# Nanobody designs against a DUF5615 family PIN-like protein

Target, a DUF5615 family PIN-like protein from Synechococcales (possibly one domain of it): MHVGLAGAKDAAVFAHALARDQIVVTVNVGDFIRLAATIEVHPGVIALREAGLSAEQQWLRVQSACQLIQQRKDTDLINRVLEIQSEAVDVWHEIPAS

Starting nanobody binder, numbered sequentially along the chain: QVQLQESGGGLVQPGGSLRLSCTASESISSLFFIGWYRQISGKERELVARIWIRNGDIDYSDSVKGRFTITRDNTKNTVYLQMNSLKRGDTAVYYCNAMELPGFILLQIWGQGTQVTVSS

Predicted complex (target, then binder):
């Protein structure tokens, strides 16, 4: 599995996910943080920071993100961007804040 | 999109056993996880058991540990929940649940549910 999005289509991908209350998985971390900041409520974004990952490596990173989400009491990602920086490093962004 | 169909629910006495089946419309090898949640009347859905497909890790809720076993048959695209030593508190609608990534949208999938009733 390769998680990559066509460049100018990021806003359309995000709009599609918003309409369906679905989480986006992206490698365009900055673009999706900016998009998420413009939305009052969104279902969440999983963002992969690492460049050059194979399809198998991307799958494993997404699986790890899913496991982190499933460990939470509320098990959702509403108004959060979960950034996976490496195999063992994750950063949780509240976007938009408040 | 994968579709899930449950079967095997029914009425059973306390201490009895049932086996639930969940058949996926496509290969379960492509899923992140597949498993079972249940909804006890008046409560929110809660995890029962889940298999993480690639690494084989299994999660069980504390309330079912030692009594329920989740297994899979990849050739039939089916997962099973063997429920032993059933208690009245296990009465619930049991839902098959999975997670897939078709493209770049993470999709949680639910079956329609099957009723399990533990009563004498």
């Amino acid at each position: 599995m390769h998680v990559g999005l066509a460049g100018a289509k990021d806003a359309a991908v995000f709009a599609h996910a918003l309409a369906r209350d679905q989480i986006v998985v992206t490698v365009n971390v900055g673009d999706f943080i900016r998009l998420a900041a413009t939305i009052e409520v969104h279902p969440g974004v999983i963002a992969l920071r690492e460049a050059g990952l194979s399809a198998e490596q991307q799958w494993l990173r997404v699986q790890s993100a899913c496991q982190l989400i499933q460990q939470r009491k509320d098990t959702d990602l509403i108004n959060r961007v979960l950034e996976i920086q490496s195999e063992a490093v994750d950063v949780w962004h509240e976007i938009p804040a408040s | 999109q994968v579709q899930l169909q449950e079967s095997g629910g029914g009425l059973v006495q306390p201490g009895g056993s049932l086996r639930l089946s969940c058949t996926a419309s496509e290969s379960i090898s492509s899923l992140f996880f597949i498993g079972w949640y249940r909804q006890i009347s008046g409560k929110e859905r809660e995890l029962v058991a889940r298999i993480w497909i690639r690494n084989g890790d299994i999660d069980y809720s504390d309330s079912v540990k030692g009594r329920f076993t989740i297994t899979r048959d990849n050739t039939k695209n089916t997962v099973y929940l063997q429920m032993n030593s059933l208690k009245r508190g296990d009465t619930a609608v049991y839902y098959c649940n999975a997670m897939e990534l078709p493209g770049f949208i993470l999709l949680q999938i639910w079956g329609q549910g099957t009723q399990v009733t533990v009563s004498s």

All structures here are computed rather than measured, so every effect on binding is a prediction.

## Phenylalanine 32 to isoleucine, aspartate 57 to asparagine, proline 102 to glycine

The first candidate changes all three binder loops. Phe32 (CDR1) rests against target Trp59, Val62 and Gln63, Asp57 (CDR2) grazes target Gln67, and Pro102 (CDR3) makes no lasting contact. Predicted affinity holds level, so the starting design stays. Ile32 trades target Val62 for Cys66, plausibly an even hydrophobic exchange, while Asn57 and Gly102 remain unengaged.

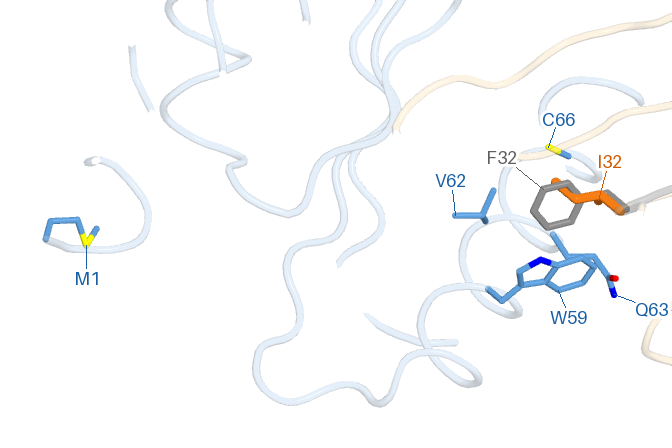
Phenylalanine 32 to isoleucine near target Trp59, Val62, Gln63 and Cys66, with the old side chain gray, the new one orange and target residues blue. The close-ups each come from a single predicted structure, whose polar contacts are dashed; some don't hold up in repeat predictions, and the text doesn't count them.

## Isoleucine 105 to tyrosine, glutamine 108 to lysine

In CDR3, Ile105 lies against target His16, Ala17 and Gln22, and Gln108 brushes target Gln70. The modelled interface improves, making this the best design so far. Tyr105 additionally reaches target Val13 and Val24, and Lys108 hydrogen-bonds to the backbone of target Thr75. Broader coverage by the ring and the lysine's reach could both contribute.

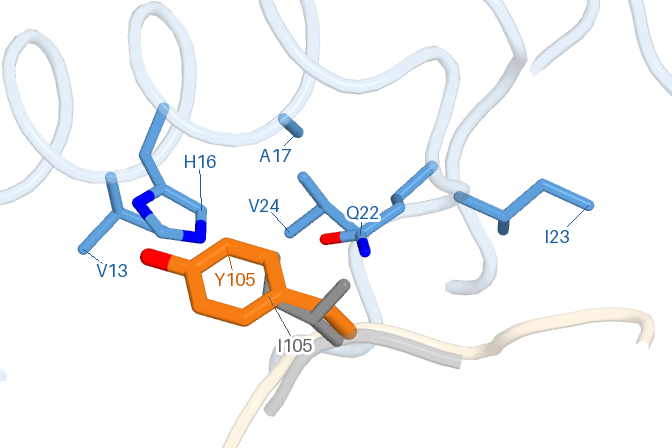
Isoleucine 105 to tyrosine among target Val13, His16, Ala17, Gln22 and Val24.

## Phenylalanine 104 to serine

Binder Phe104 touches target Val13 and forms a backbone hydrogen bond with the target strand at Val25. Predicted binding is essentially unchanged, and phenylalanine stays. Ser104 loses the Val13 contact but keeps the bond, suggesting that the backbone matters more here than the ring.

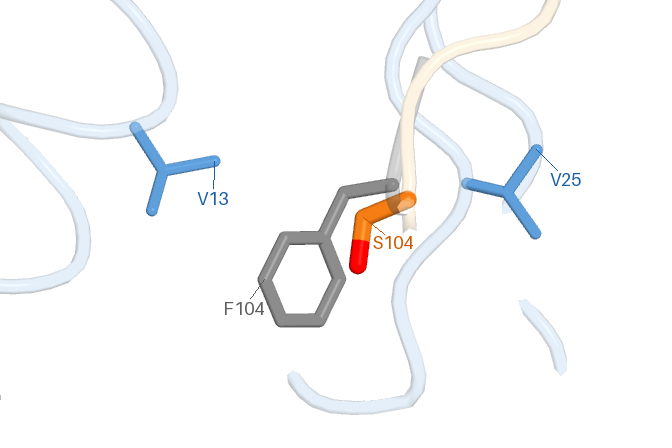
Phenylalanine 104 to serine beside target Val13 and Val25.

## Serine 30 to glycine

Ser30, in CDR1, only skims target Trp59. The modelled interface is about as good as before, and the change is not adopted. Gly30 is equally peripheral, so the hydroxyl probably contributes little.

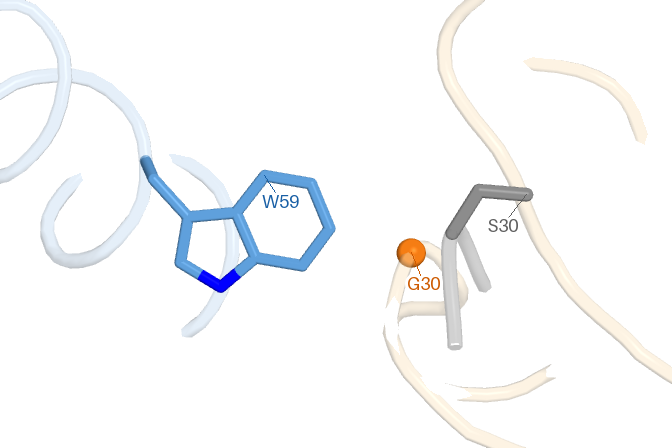
Serine 30 to glycine near target Trp59.

## Phenylalanine 33 to histidine, phenylalanine 104 to tryptophan, tyrosine 105 to tryptophan

Binder Phe33 leans on target Gln70, Phe104 meets target Val13 and Val25, and Tyr105 spans the target's helix and strand. Predicted affinity falls, and the candidate is dropped. His33 disengages, Trp104 keeps just its backbone bond, and Trp105 hydrogen-bonds to target Gln22 but leaves Val13, Ala17 and Val24. Lost nonpolar contact is a likely cause, though no single change can be blamed.

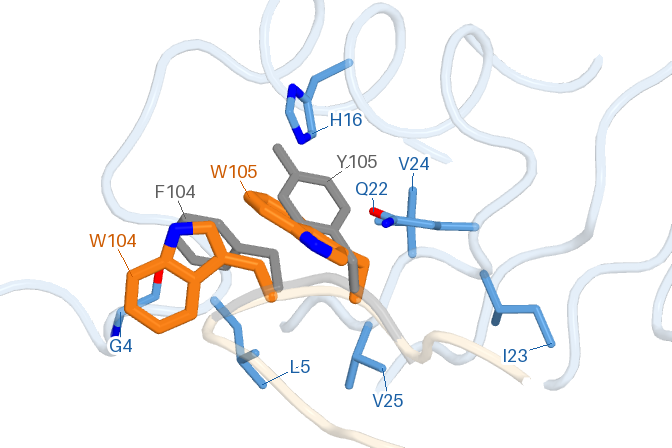
Phenylalanine 104 and tyrosine 105, each to tryptophan, near target His16, Gln22 and Val25.

## Leucine 31 to isoleucine, arginine 54 to tyrosine

Binder Leu31 grazes target Trp59, while Arg54 (CDR2) lies against it and forms a salt bridge with target Glu56. The modelled interface deteriorates sharply, so neither change is kept. Ile31 remains marginal, and Tyr54 touches both target residues, with a neutral hydrogen bond replacing the bridge. The lost charge pairing or the ring's bulk may matter, but the contacts hardly explain so large a drop.

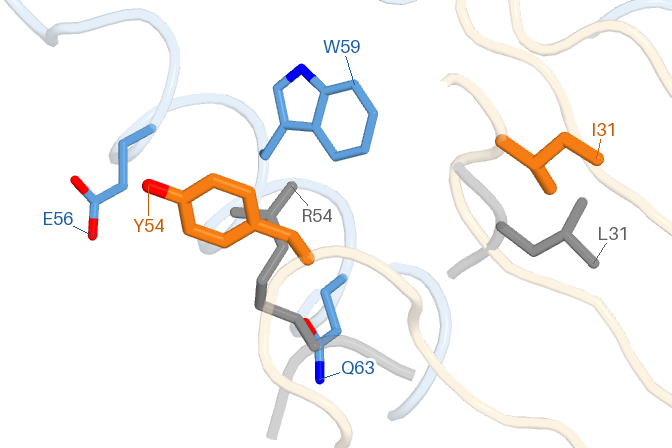
Arginine 54 to tyrosine and leucine 31 to isoleucine, with target Glu56, Trp59 and Gln63.

## Phenylalanine 32 to tyrosine, leucine 106 to asparagine, lysine 108 to histidine

Binder Phe32 sits along the target helix from Trp59 to Cys66. Leu106 contacts target Ile23 and Cys66 and bonds backbone to backbone with Ile23, while Lys108 reaches target Thr75. This candidate is predicted to impair binding severely and is discarded. It cannot be placed reliably, so its contacts are unknown. Polar groups on nonpolar surface are one possible cause.

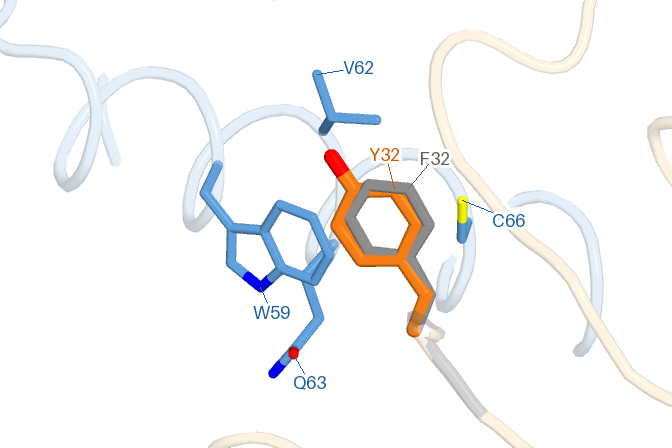
Phenylalanine 32 to tyrosine, laid onto the earlier design's pose, beside target Trp59, Val62, Gln63 and Cys66.

## Leucine 107 to serine

Leu107, in CDR3, presses against target Gln22. Predicted affinity rises, and this becomes the best design so far. Ser107 hydrogen-bonds to that glutamine, and a small polar group probably suits this neighbour better than a hydrocarbon does.

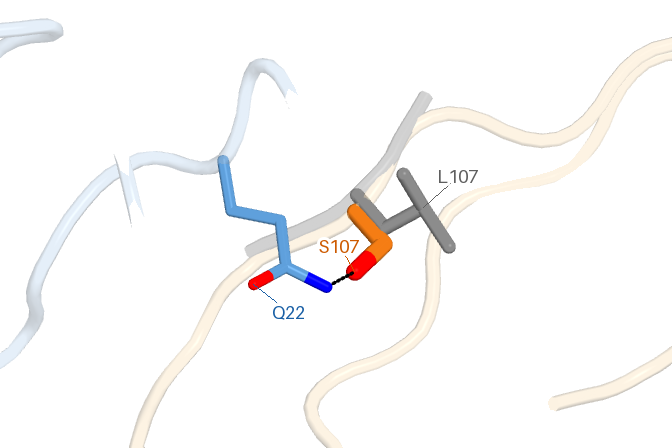
Leucine 107 to serine next to target Gln22.

## Phenylalanine 32 to leucine, leucine 101 to tryptophan, tyrosine 105 to leucine

Binder Phe32 covers target Trp59, Val62 and Gln63, Leu101 (CDR3) touches target Val25, and Tyr105 fills the space between target Val13 and Val24. The modelled interface deteriorates, and the candidate is set aside. Trp101 finds target Trp59 and Val62, but Leu32 retains only Trp59, and Leu105 only Gln22 and Val24. The leucines may cover too little of what the rings did.

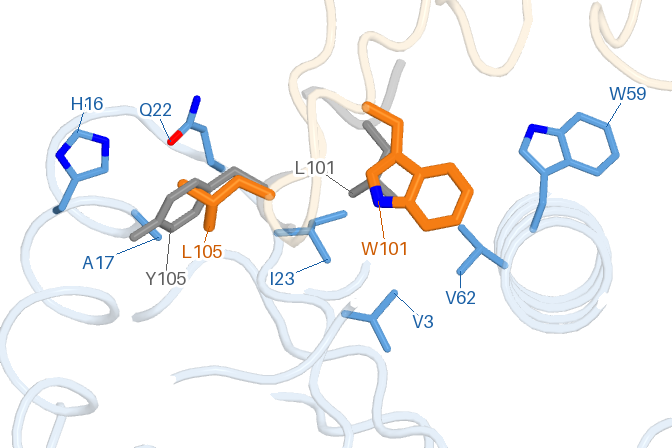
Tyrosine 105 to leucine and leucine 101 to tryptophan, with target His16, Gln22, Trp59 and Val62.

## Arginine 50 to phenylalanine, arginine 54 to histidine, leucine 101 to arginine

Binder Arg50 (CDR2) hydrogen-bonds to target Gln70, Arg54 pairs with target Glu56, and Leu101 meets target Val25. Together the changes are predicted to improve binding, and all enter the best design so far. Phe50 hardly reaches Gln70, Arg101 lies against target Trp59, and His54 hydrogen-bonds to target Gln63, as binder Asn55 and Asp57 now do. This polar network may outweigh the lost salt bridge and Gln70 bonds, although the credit cannot be divided.

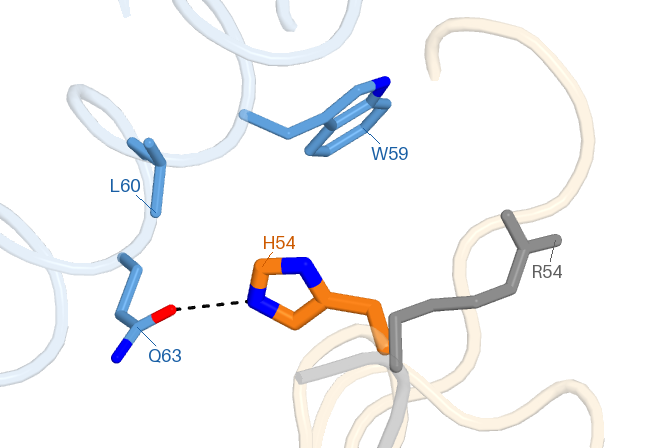
Arginine 54 to histidine, with the old binder laid onto the new pose, near target Trp59, Leu60 and Gln63.

## Aspartate 57 to alanine

Binder Asp57 now hydrogen-bonds to target Gln63. Predicted affinity falls with this change, so aspartate stays. Alanine's methyl group cannot make that bond, and binder His54 and Lys108 lose theirs too. The carboxylate appears to support the network around Gln63.

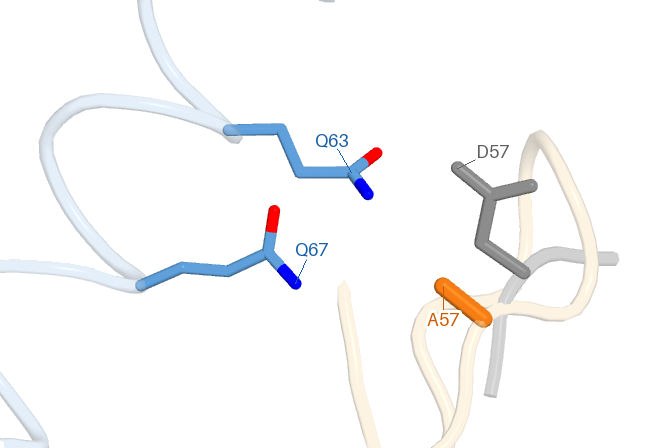
Aspartate 57 to alanine facing target Gln63 and Gln67.

## Asparagine 55 to aspartate, aspartate 59 to tyrosine, phenylalanine 104 to leucine

In CDR2, Asn55 hydrogen-bonds to target Gln63 and Asp59 to target Gln67, while the Phe104 backbone pairs with target Val25. The modelled interface deteriorates greatly, and the candidate is rejected. No dependable binding geometry emerges. Since position 104 tolerated serine earlier, the CDR2 changes are the likelier cause, perhaps by disrupting the bonds to the glutamines.

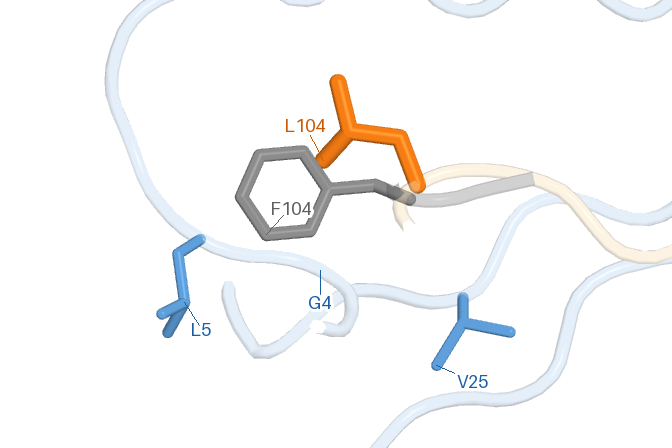
Phenylalanine 104 to leucine near target Gly4, Leu5 and Val25.

## Leucine 106 to phenylalanine

Binder Leu106 nestles among target Ile23, Val25 and Trp59, with its backbone bonded to Ile23. Predicted affinity falls steeply, and leucine stays. Phe106 keeps the bond, but its side chain exchanges Ile23 for target Val62. The flat, larger ring probably fits this hydrophobic site less well than a branched chain.

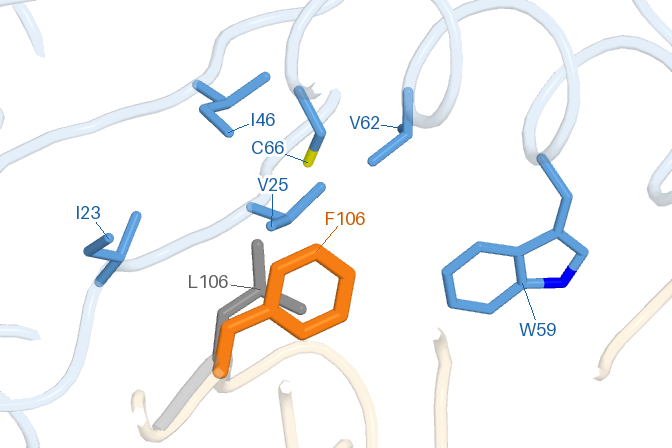
Leucine 106 to phenylalanine among target Ile23, Val25, Trp59 and Val62.

## Leucine 106 to alanine, serine 107 to tyrosine

Binder Leu106 occupies that same site, while Ser107 by now only brushes target Gln22. The pair is predicted to impair binding greatly and is not kept. Ala106 retains only the backbone bond, Tyr107 lies against target Arg20 and Gln22, and binder Tyr105 loses its Val24 contact and its hydrogen bond to the target's Val13 backbone. An underfilled site is a likely cause, though Tyr107 may also disturb the loop.

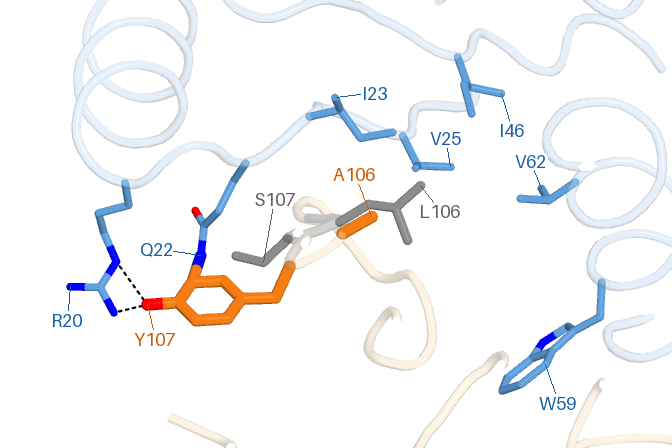
Leucine 106 to alanine and serine 107 to tyrosine, with target Arg20, Gln22, Ile23, Val25 and Trp59.

## Phenylalanine 33 to serine, aspartate 57 to asparagine

Binder Phe33 rests on target Cys66, and Asp57 bonds to target Gln63. The modelled interface deteriorates, leaving the best design so far in place. Ser33 loses contact and Asn57 merely grazes Gln63; either could be responsible. Asparagine was tolerated in the first candidate, perhaps because Asp57 then had no bond to lose.

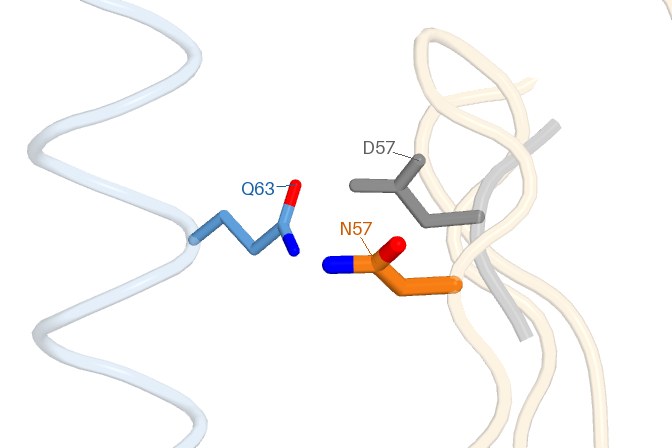
Aspartate 57 to asparagine beside target Gln63.

## Phenylalanine 32 to isoleucine, leucine 106 to phenylalanine

Binder Phe32 contacts target Trp59, Val62 and Gln63, and Leu106 contacts target Ile23, Val25 and Trp59. Predicted affinity falls, and neither change is adopted. Ile32 keeps only Val62, while the Phe106 ring meets target Val25, Ile46, Val62 and Cys66. The drop is milder than with Phe106 alone, possibly because the smaller Ile32 leaves the ring more room.

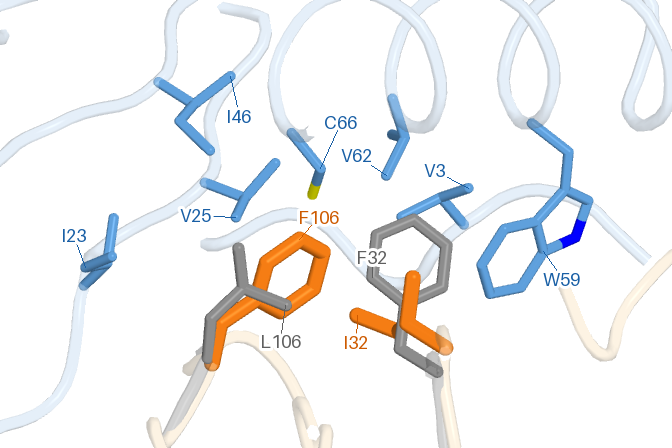
Leucine 106 to phenylalanine and phenylalanine 32 to isoleucine, with target Val25, Ile46, Val62 and Cys66.

## The best design overall

The best design carries Phe50, His54, Arg101, Tyr105, Ser107 and Lys108. Its modelled interface is confident and greatly improved over the start.

Final sequence: QVQLQESGGGLVQPGGSLRLSCTASESISSLFFIGWYRQISGKERELVAFIWIHNGDIDYSDSVKGRFTITRDNTKNTVYLQMNSLKRGDTAVYYCNAMERPGFYLSKIWGQGTQVTVSS

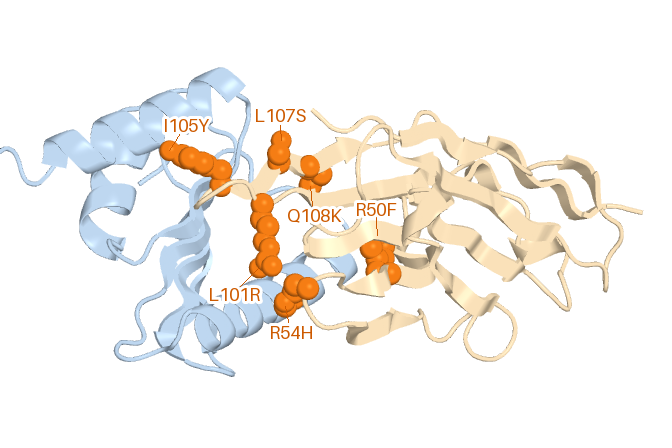
The whole final complex, with the target pale blue, the binder pale orange and side chains that differ from the start as orange spheres.

## What this target wants from a binder

The predictions favor a CDR3 whose backbone pairs with target Val25 and Ile23 through binder positions 104 and 106. Position 104 tolerates a small side chain, whereas 106 prefers leucine to every alternative tried. Tyrosine at 105 covers the surface from target Val13 to Val24, small polar serine suits 107, and lysine at 108 reaches the target's Thr75 backbone.

Along the target helix from Trp59 to Gln70, the models favor keeping binder Phe32, Phe33 and Trp52 for packing, with Arg101 against Trp59. Hydrogen-bonding side chains at binder 54, 55, 57 and 59 suit target Gln63 and Gln67, and Asp57 has the most direct support.

The predictions argue against resizing Leu106 or removing the Asp57 carboxylate. Less certainly, because these changes came with others, they disfavor tyrosine at binder 54, polar residues at 33, and tryptophan or leucine at 105.